The target is a bacterial phosphomethylpyrimidine kinase type-2, or possibly one domain of it, and the binder is a 116-residue nanobody. The site is a helix bearing both acidic and hydrophobic side chains, together with neighbouring strands and loops.

Target sequence: MAHIALTISGSDSGGGAGIQADLKSMSALGVYGASVITAVTAQNTRAVTAVHSIPLDVIEAQIEAVLSDLDVRAMPSWRPMRWAHCGRS

Starting nanobody: EVQLQASGGGLVQAGGSLRLSCAASRSMDDILFPGWYRQAPGKQRELVASILALTMTDYPDSVKGRFAISRDNAENTVYLQMNSLKPEDTAVYYCNTEDTIGREFWGQGTQVTVSS

This is the structural model for those sequences.
């Protein structure tokens, strides 16, 4: 309830992975979820057919925007990759 | 696919310095979380330094103030400057990164040995 988590991951148009899956999991657990998008993918359960990577300066700007306003600051060991991979089905 | 080549290890006396390099096989425009990890015999691999995207860095307390990570996109290379080295820093050092869709890549290790 007072916990805020951040996912730093790609966007999955199919909703089953990436920030979509992470935000859904966070919401199901009552955690306030924030996201930083690293790539936009055209993706479903079978394949990724297009990828548009987000420029690194925009990725950093998203991180700064979230961290300047929300008390997300966990230790670096919670990197989004670890969070997302721990929750993958 | 990204191939990473780590180099720069060696033998150095306590208090000395080394600079490790990690060369990437392609452009670093979409490389995230470049970082260095180390593993001493009988110990777990631990994070030593990471860049979140471009400029935001992270270090554990054990190396903060002594180690500095940087990236050079023109050379497709990530560096780890290690100063004030201690015998406790002796380990195999590995570089790591991932792409913007979450695929993880590891380099081969480079040995750092700090004698007292």
């Amino acid at each position: 309830m007072a916990h805020i988590a951040l996912t730093i991951s790609g966007s999955d148009s199919g909703g089953g992975a990436g920030i979509q899956a992470d935000l859904k999991s966070m919401s199901a657990l009552g955690v306030y979820g924030a996201s930083v998008i690293t790539a936009v993918t055209a993706q479903n359960t079978r394949a990724v057919t297009a990828v548009h990577s987000i420029p690194l300066d925009v990725i950093e700007a998203q991180i700064e925007a979230v961290l300047s306003d929300l008390d997300v600051r966990a230790m670096p060991s919670w990197r989004p990759m670890r969070w997302a991979h721990c929750g993958r089905s | 696919e990204v191939q990473l080549q780590a180099s720069g290890g060696g033998l150095v006396q306590a208090g000395g310095s080394l600079r490790l390099s990690c060369a990437a096989s392609r452009s670093m425009d979409d490389i995230l979380f470049p970082g260095w990890y180390r593993q001493a015999p009988g110990k777990q691999r631990e994070l030593v330094a990471s860049i979140l995207a471009l400029t935001m860095t992270d270090y554990p307390d054990s190396v903060k103030g002594r180690f500095a990570i940087s990236r050079d996109n023109a050379e497709n290379t990530v560096y780890l400057q290690m100063n004030s080295l201690k015998p406790e820093d002796t380990a195999v050092y590995y570089c790591n990164t991932e792409d913007t869709i979450g695929r993880e890549f590891w380099g081969q290790g480079t040995q750092v040995t700090v004698s007292s």

Numbering runs sequentially along each chain rather than by an antibody scheme. Nothing here is measured in a lab: the structures are computed, and each effect is judged by how a prediction scores the interface.

At the start, the nanobody's CDR2 lies along the helix, with L52 through M56 covering target L56, D57, E60 and I63. In CDR1, L32 rests on target T38, L56 and I59, and F33 on target I8. In CDR3, T100 hydrogen bonds to target T38 and S53, while I101 touches target V51.

## Candidate 1: M56F, D58Q

Together, M56F and D58Q are superior to the start by the score. Binder F56 loses methionine's backbone hydrogen bond to target E60 but extends its packing from E60 and I63 to E64, plausibly because a broad ring covers more helix. Binder Q58 only grazes target M81 and W83. Binder L52 picks up target I8, while F33 and I101 lose their packing. Both substitutions carry forward into the current lead.

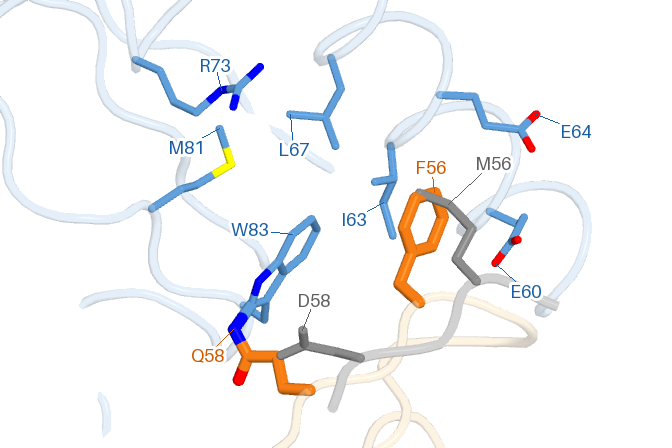
M56F and D58Q near target E60, I63, E64, M81 and W83, with old side chains gray, new ones orange and target residues blue. These views use one predicted model apiece and draw its polar contacts as dashes; the description keeps to bonds found in a majority of the models.

## Candidate 2: L32N, F56R, T100L

L32N, F56R and T100L are expected to hurt badly. The nanobody cannot be placed with confidence, so there are no new contacts to read. Two hydrophobic side chains and the hydroxyl that bonded to target S53 disappear at once, and any of these losses could matter.

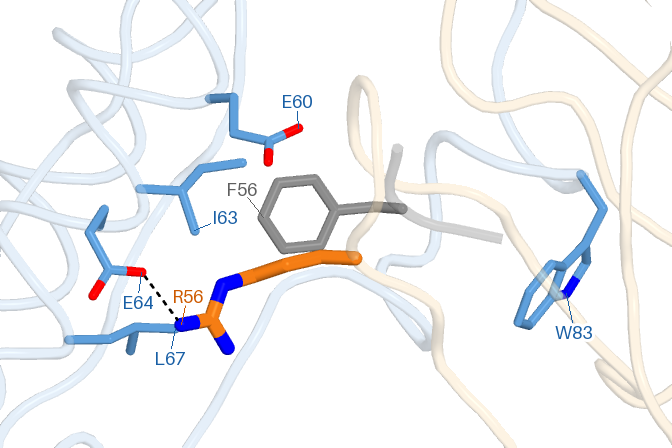
F56R beside target E60, I63 and E64.

## Candidate 3: L54G, T55S, I101V

This candidate, with L54G, T55S and I101V, is far inferior by the score. Binder G54 keeps the backbone bond to target E60 but has no side chain to lay on L56 and D57, and binder S55 loses both of threonine's bonds to E60. Binder V101 stays peripheral. The pose shifts, and new contacts, including a salt bridge from binder E98 to target R82, apparently cannot replace the grip on the helix.

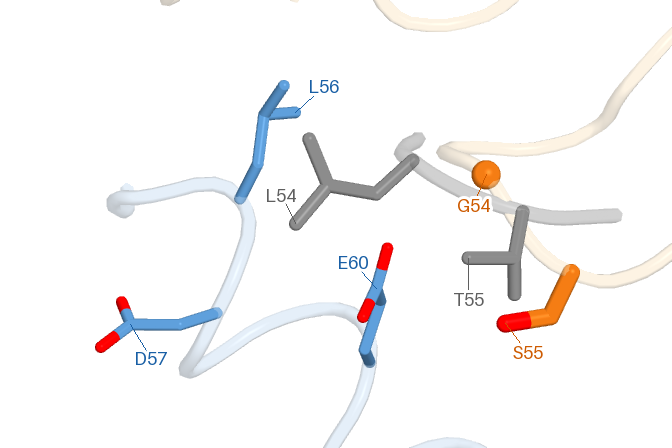
L54G and T55S beside target L56, D57 and E60.

## Candidate 4: M28I, Q58D

M28I and Q58D leave the score essentially unchanged. Binder residue 28 skims target L56 either way, D58 makes no stable contact, and binder L52 leaves target I8. Since restoring the aspartate costs so little, F56 probably supplied the first gain. The current lead stays.

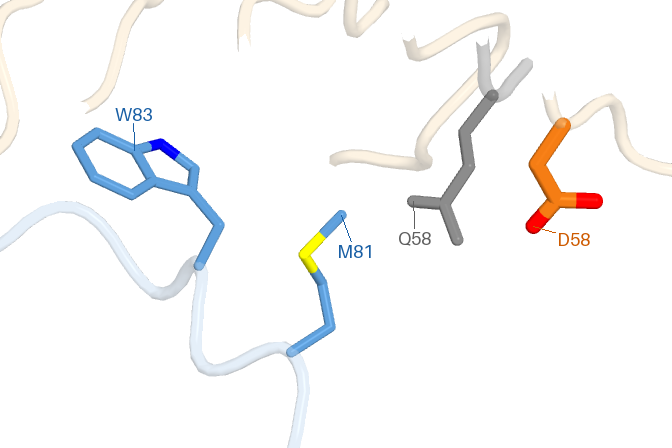
Q58D near target M81 and W83.

## Candidate 5: F56L, G102Q

Pairing F56L with G102Q is expected to hurt. Binder L56 still covers target E60 and I63 but falls short of E64, and in the shifted pose binder T55 stops packing on E60. Binder Q102 adds hydrogen bonds to target S9, G10 and T38, yet these seem not to offset the reduced coverage of the helix.

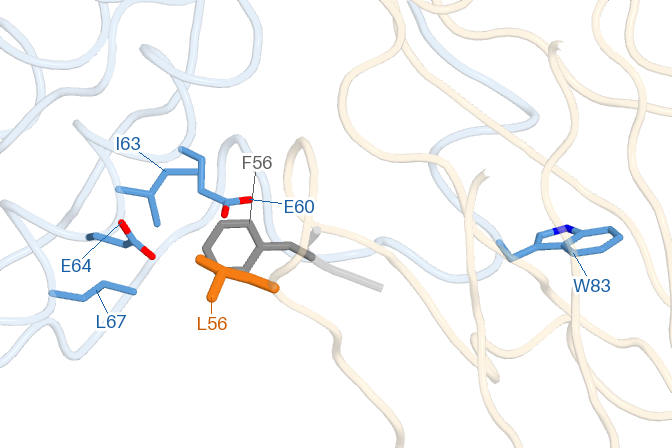
F56L beside target E60, I63 and E64.

## Candidate 6: F56I, T100S, I101Y

The score rates F56I, T100S and I101Y far inferior to the current lead. Binder I56 also misses target E64. Binder S100 retains only the backbone bond to target T38, suggesting that threonine's methyl both packs and orients the hydroxyl. The pose moves, with binder Y101 now lying on target V51 and taking over the bond to S53.

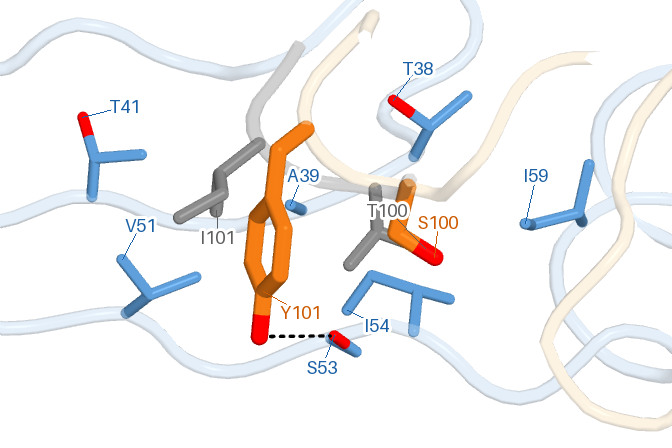
T100S and I101Y among target T38, V51 and S53.

## Candidate 7: A53L, I101W

A large loss is expected from A53L with I101W. No reliable pose emerges. Binder A53 sat against target E60, where a leucine may lack room, although the bulky tryptophan could also be responsible.

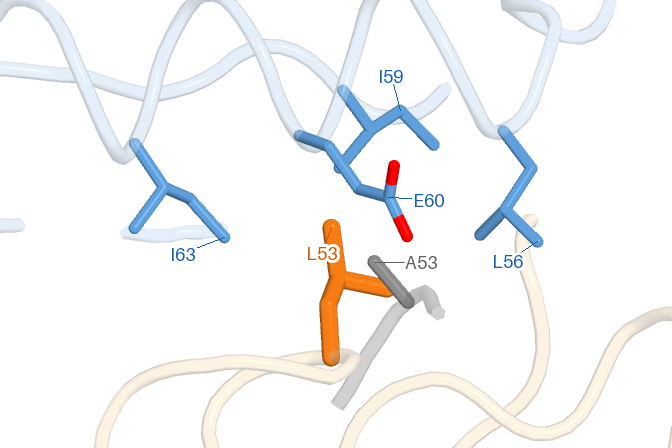
A53L beside target I59, E60 and I63.

## Candidate 8: L52F, G102A

L52F and G102A are expected neither to help nor to hurt. Binder F52 keeps leucine's contacts with target I8 and I63 and adds W83, while binder I101 regains target V51 and A102 touches nothing consistently. This hydrophobic patch seems to accept a ring without rewarding it, and neither substitution is kept.

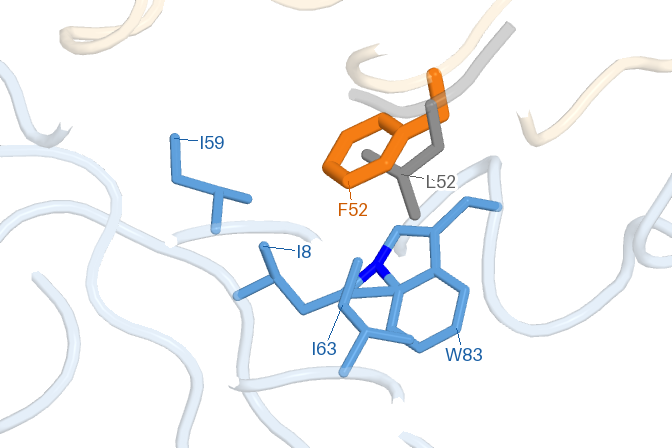
L52F among target I8, I63 and W83.

## Candidate 9: M28L, F56M

With M28L and F56M, the design is much inferior by the score. Binder M56 recovers its backbone bond to target E60 but gives up E64. As the pose shifts, binder L52 comes off target I8 and I63, and T100 stops packing on target T38. Binder residue 28 remains marginal, so losing the ring is the likelier cause.

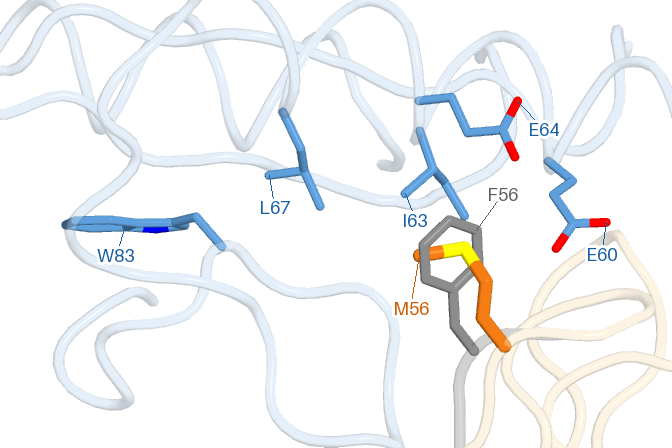
F56M beside target E60, I63 and E64.

## Candidate 10: D29V, D30S, I31F

D29V, D30S and I31F come out level with the current lead. Binder residues 29 and 31 only brush target L56 before and after, and residue 30 loses a faint contact with target S53. This edge of CDR1 appears tolerant even of losing two charges. The substitutions are not retained.

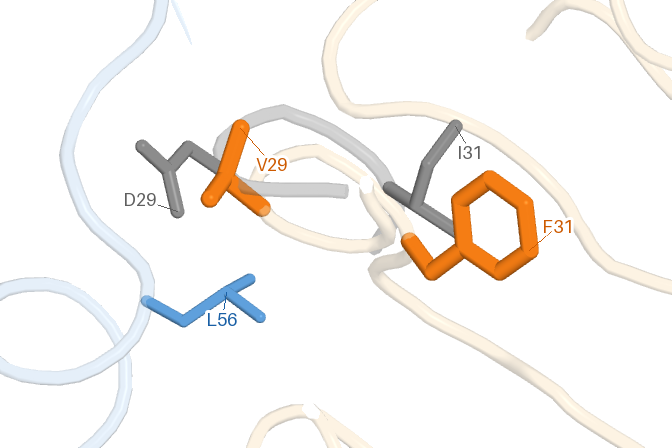
D29V and I31F near target L56.

## Candidate 11: A53V, L54K, T100N

Combining A53V, L54K and T100N is expected to hurt considerably. The new contacts look reasonable: binder V53 meets target I59 and I63, K54 forms a salt bridge with target D57, and N100 still bonds to target T38 and S53. But the pose shifts, and binder residues 54 and 55 both lose their backbone bonds to target E60, which may matter more than the charge pair.

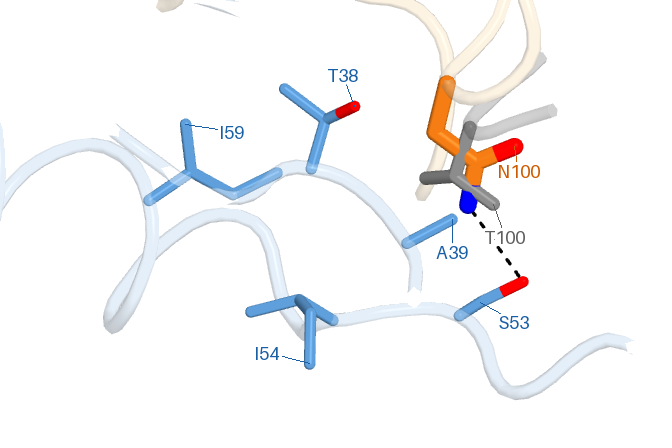
T100N beside target T38 and S53.

## Candidate 12: A53G, E98K

A53G with E98K proves far inferior by the score. Without its methyl, binder residue 53 hardly reaches target E60, and in the altered pose binder L54 leaves target D57. Binder K98 finds the backbone of target P80 and packs on M81. The glycine may loosen CDR2, but the charge reversal cannot be excluded.

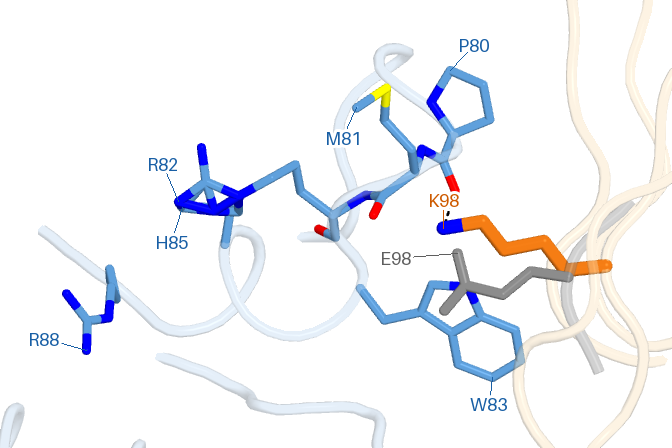
E98K near target P80, M81 and R82.

## Candidate 13: D29R, I31V, G102P

The trio D29R, I31V and G102P is expected to hurt. Binder residues 29 and 31 stay at the margin, while P102 gains target W78. Binder T100 no longer packs on target S53, nor binder L54 on target D57. Proline may constrain CDR3 enough to disturb the nearby threonine.

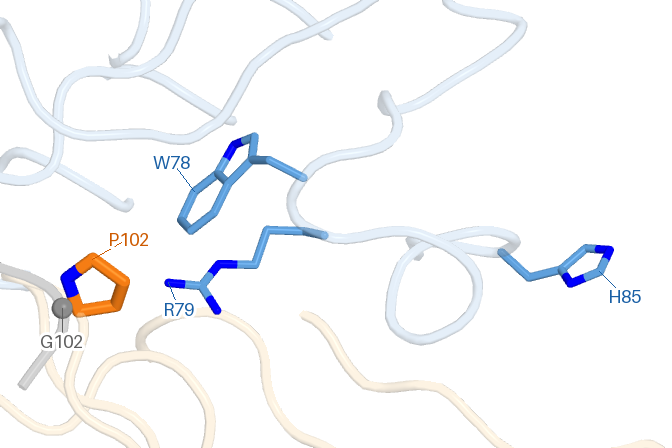
G102P near target W78 and R79.

## Candidate 14: A53Y, G102Y

By the score, A53Y and G102Y make a far inferior design. Its pose is too uncertain to interpret. Both substitutions put a large ring where there was little or no side chain, so crowding, perhaps against target E60, is a reasonable guess.

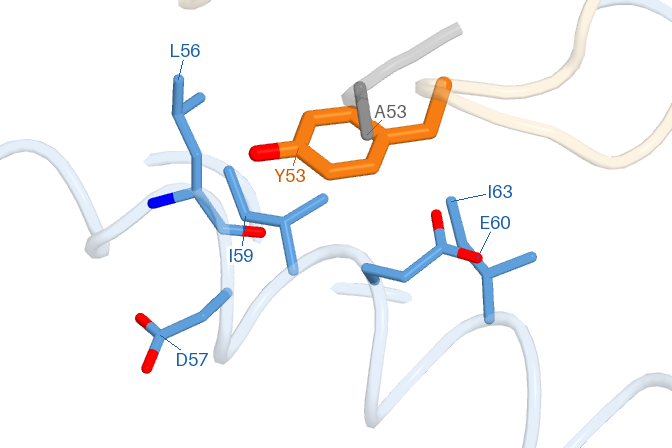
A53Y beside target L56, I59, E60 and I63.

## Candidate 15: L54H, T100V

L54H plus T100V is inferior by the score. In a shifted pose, binder H54 hydrogen bonds to target D57 but loses contact with E60. Binder V100 mimics threonine's shape and keeps its packing and backbone bond, yet has no hydroxyl to offer target S53. Either loss could account for the decline.

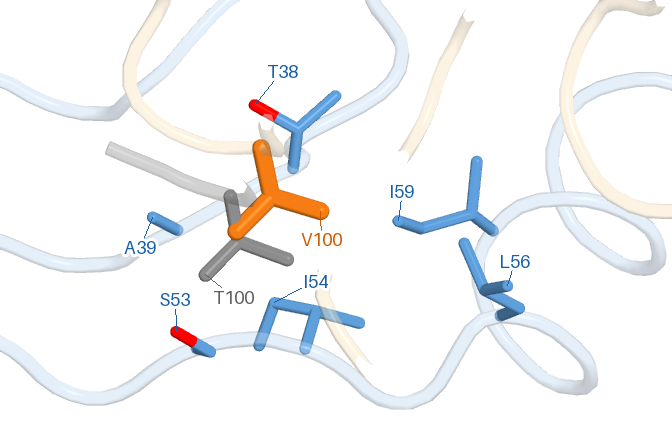
T100V beside target T38 and S53.

## Candidate 16: I31M, F33Y, N96Q

I31M, F33Y and N96Q are expected to help. Binder F33 had no persistent contact in the current lead, whereas Y33, in an adjusted pose, packs on target W78 and R79 and hydrogen bonds to the W78 backbone. Tyrosine suits such a loop, offering a ring for flat side chains and a hydroxyl for exposed backbone. Binder M31 remains peripheral and Q96 makes no stable contact, so Y33 is the likely contributor, though it is not tested alone. All three join the current lead.

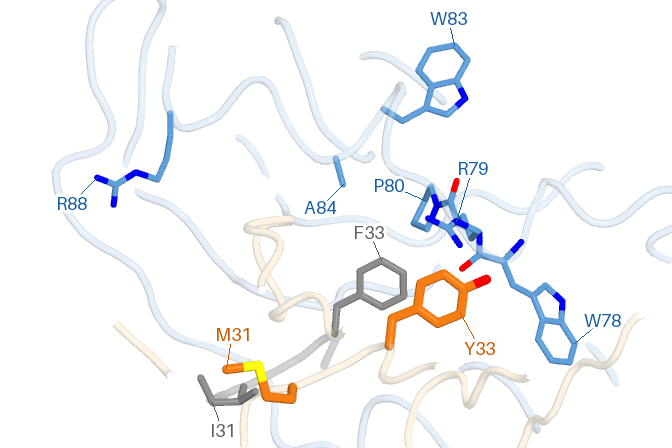
F33Y and I31M, with target W78, R79 and P80.

## Candidate 17: T55S, F56M

Against the updated lead, T55S and F56M are inferior by the score. Binder S55 keeps both hydrogen bonds to target E60 this time but loses the packing, and binder M56 again misses target E64. The pose shifts, suggesting that hydrogen bonds need nonpolar contact around them to seat CDR2.

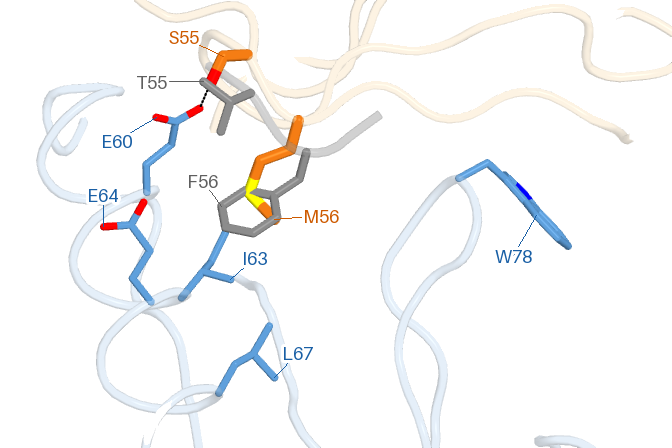
F56M and T55S beside target E60, I63 and E64.

## Candidate 18: D30E, L52I, A53K

D30E, L52I and A53K are expected to hurt severely. No dependable placement results. Binder L52 had lain on target I63 and W78, where branching could alter the fit, and lysine at binder position 53 may be too long despite the nearby acid of target E60.

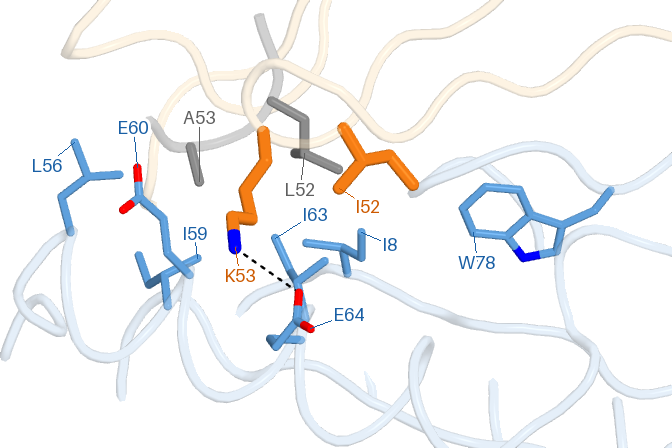
L52I and A53K near target E60, I63 and W78.

## Candidate 19: L32H, L54W

Substituting L32H and L54W gives a far inferior score. Binder H32 adds hydrogen bonds to target T38 and S53, and W54 adds one to target D57. However, the pose shifts, binder T100 loses its backbone bond and packing with target T38, and binder F56 leaves target E64. The histidine may be competing for the threonine's partners.

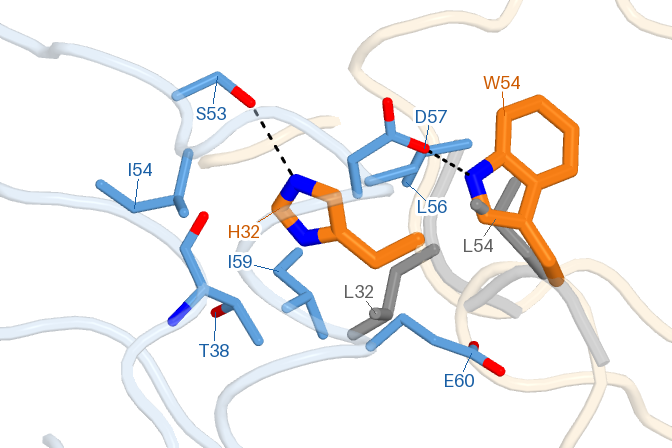
L32H and L54W among target T38, S53, L56, D57 and E60.

## What the predictions favor

The best design is candidate 16, carrying I31M, F33Y, M56F, D58Q and N96Q. It is far superior to the start by the score, although its predicted interface is only moderately confident.

Final nanobody: EVQLQASGGGLVQAGGSLRLSCAASRSMDDMLYPGWYRQAPGKQRELVASILALTFTQYPDSVKGRFAISRDNAENTVYLQMNSLKPEDTAVYYCQTEDTIGREFWGQGTQVTVSS

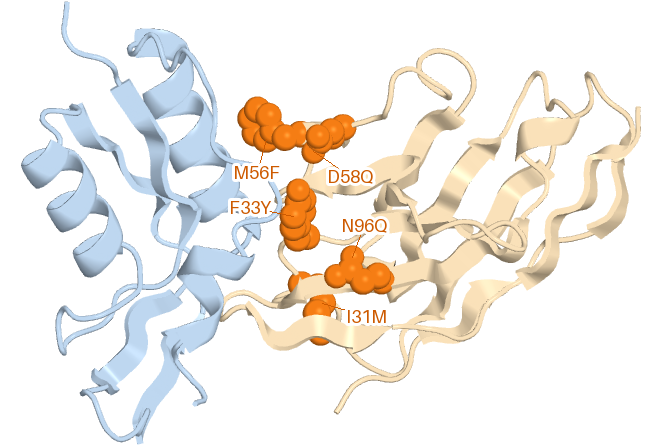
The final complex, with the target pale blue, the nanobody pale orange and side chains that differ from the start as orange spheres.

Most substitutions come in groups, so preferences at single positions are inferences. On the helix, the predictions favor a closely seated CDR2: a hydrophobic residue at binder position 52 for target I63, alanine at 53, leucine at 54 across target L56 and D57, threonine at 55 bonding to target E60, and phenylalanine at 56 reaching target E64. Beside the helix, they favor binder L32 on target T38 and I59, and binder T100 with both its methyl and its hydroxyl at target T38 and S53. Binder Y33 extends the interface to target W78 and R79, while binder positions 28 to 31 appear comparatively free.

The changes to avoid are resizing binder A53, replacing the ring at binder position 56, and trading the packing of binder L32, L54 or T100 for new polar contacts. Extra hydrogen bonds and salt bridges are not predicted to improve binding when they come at the expense of the existing hold on target E60, E64 and T38.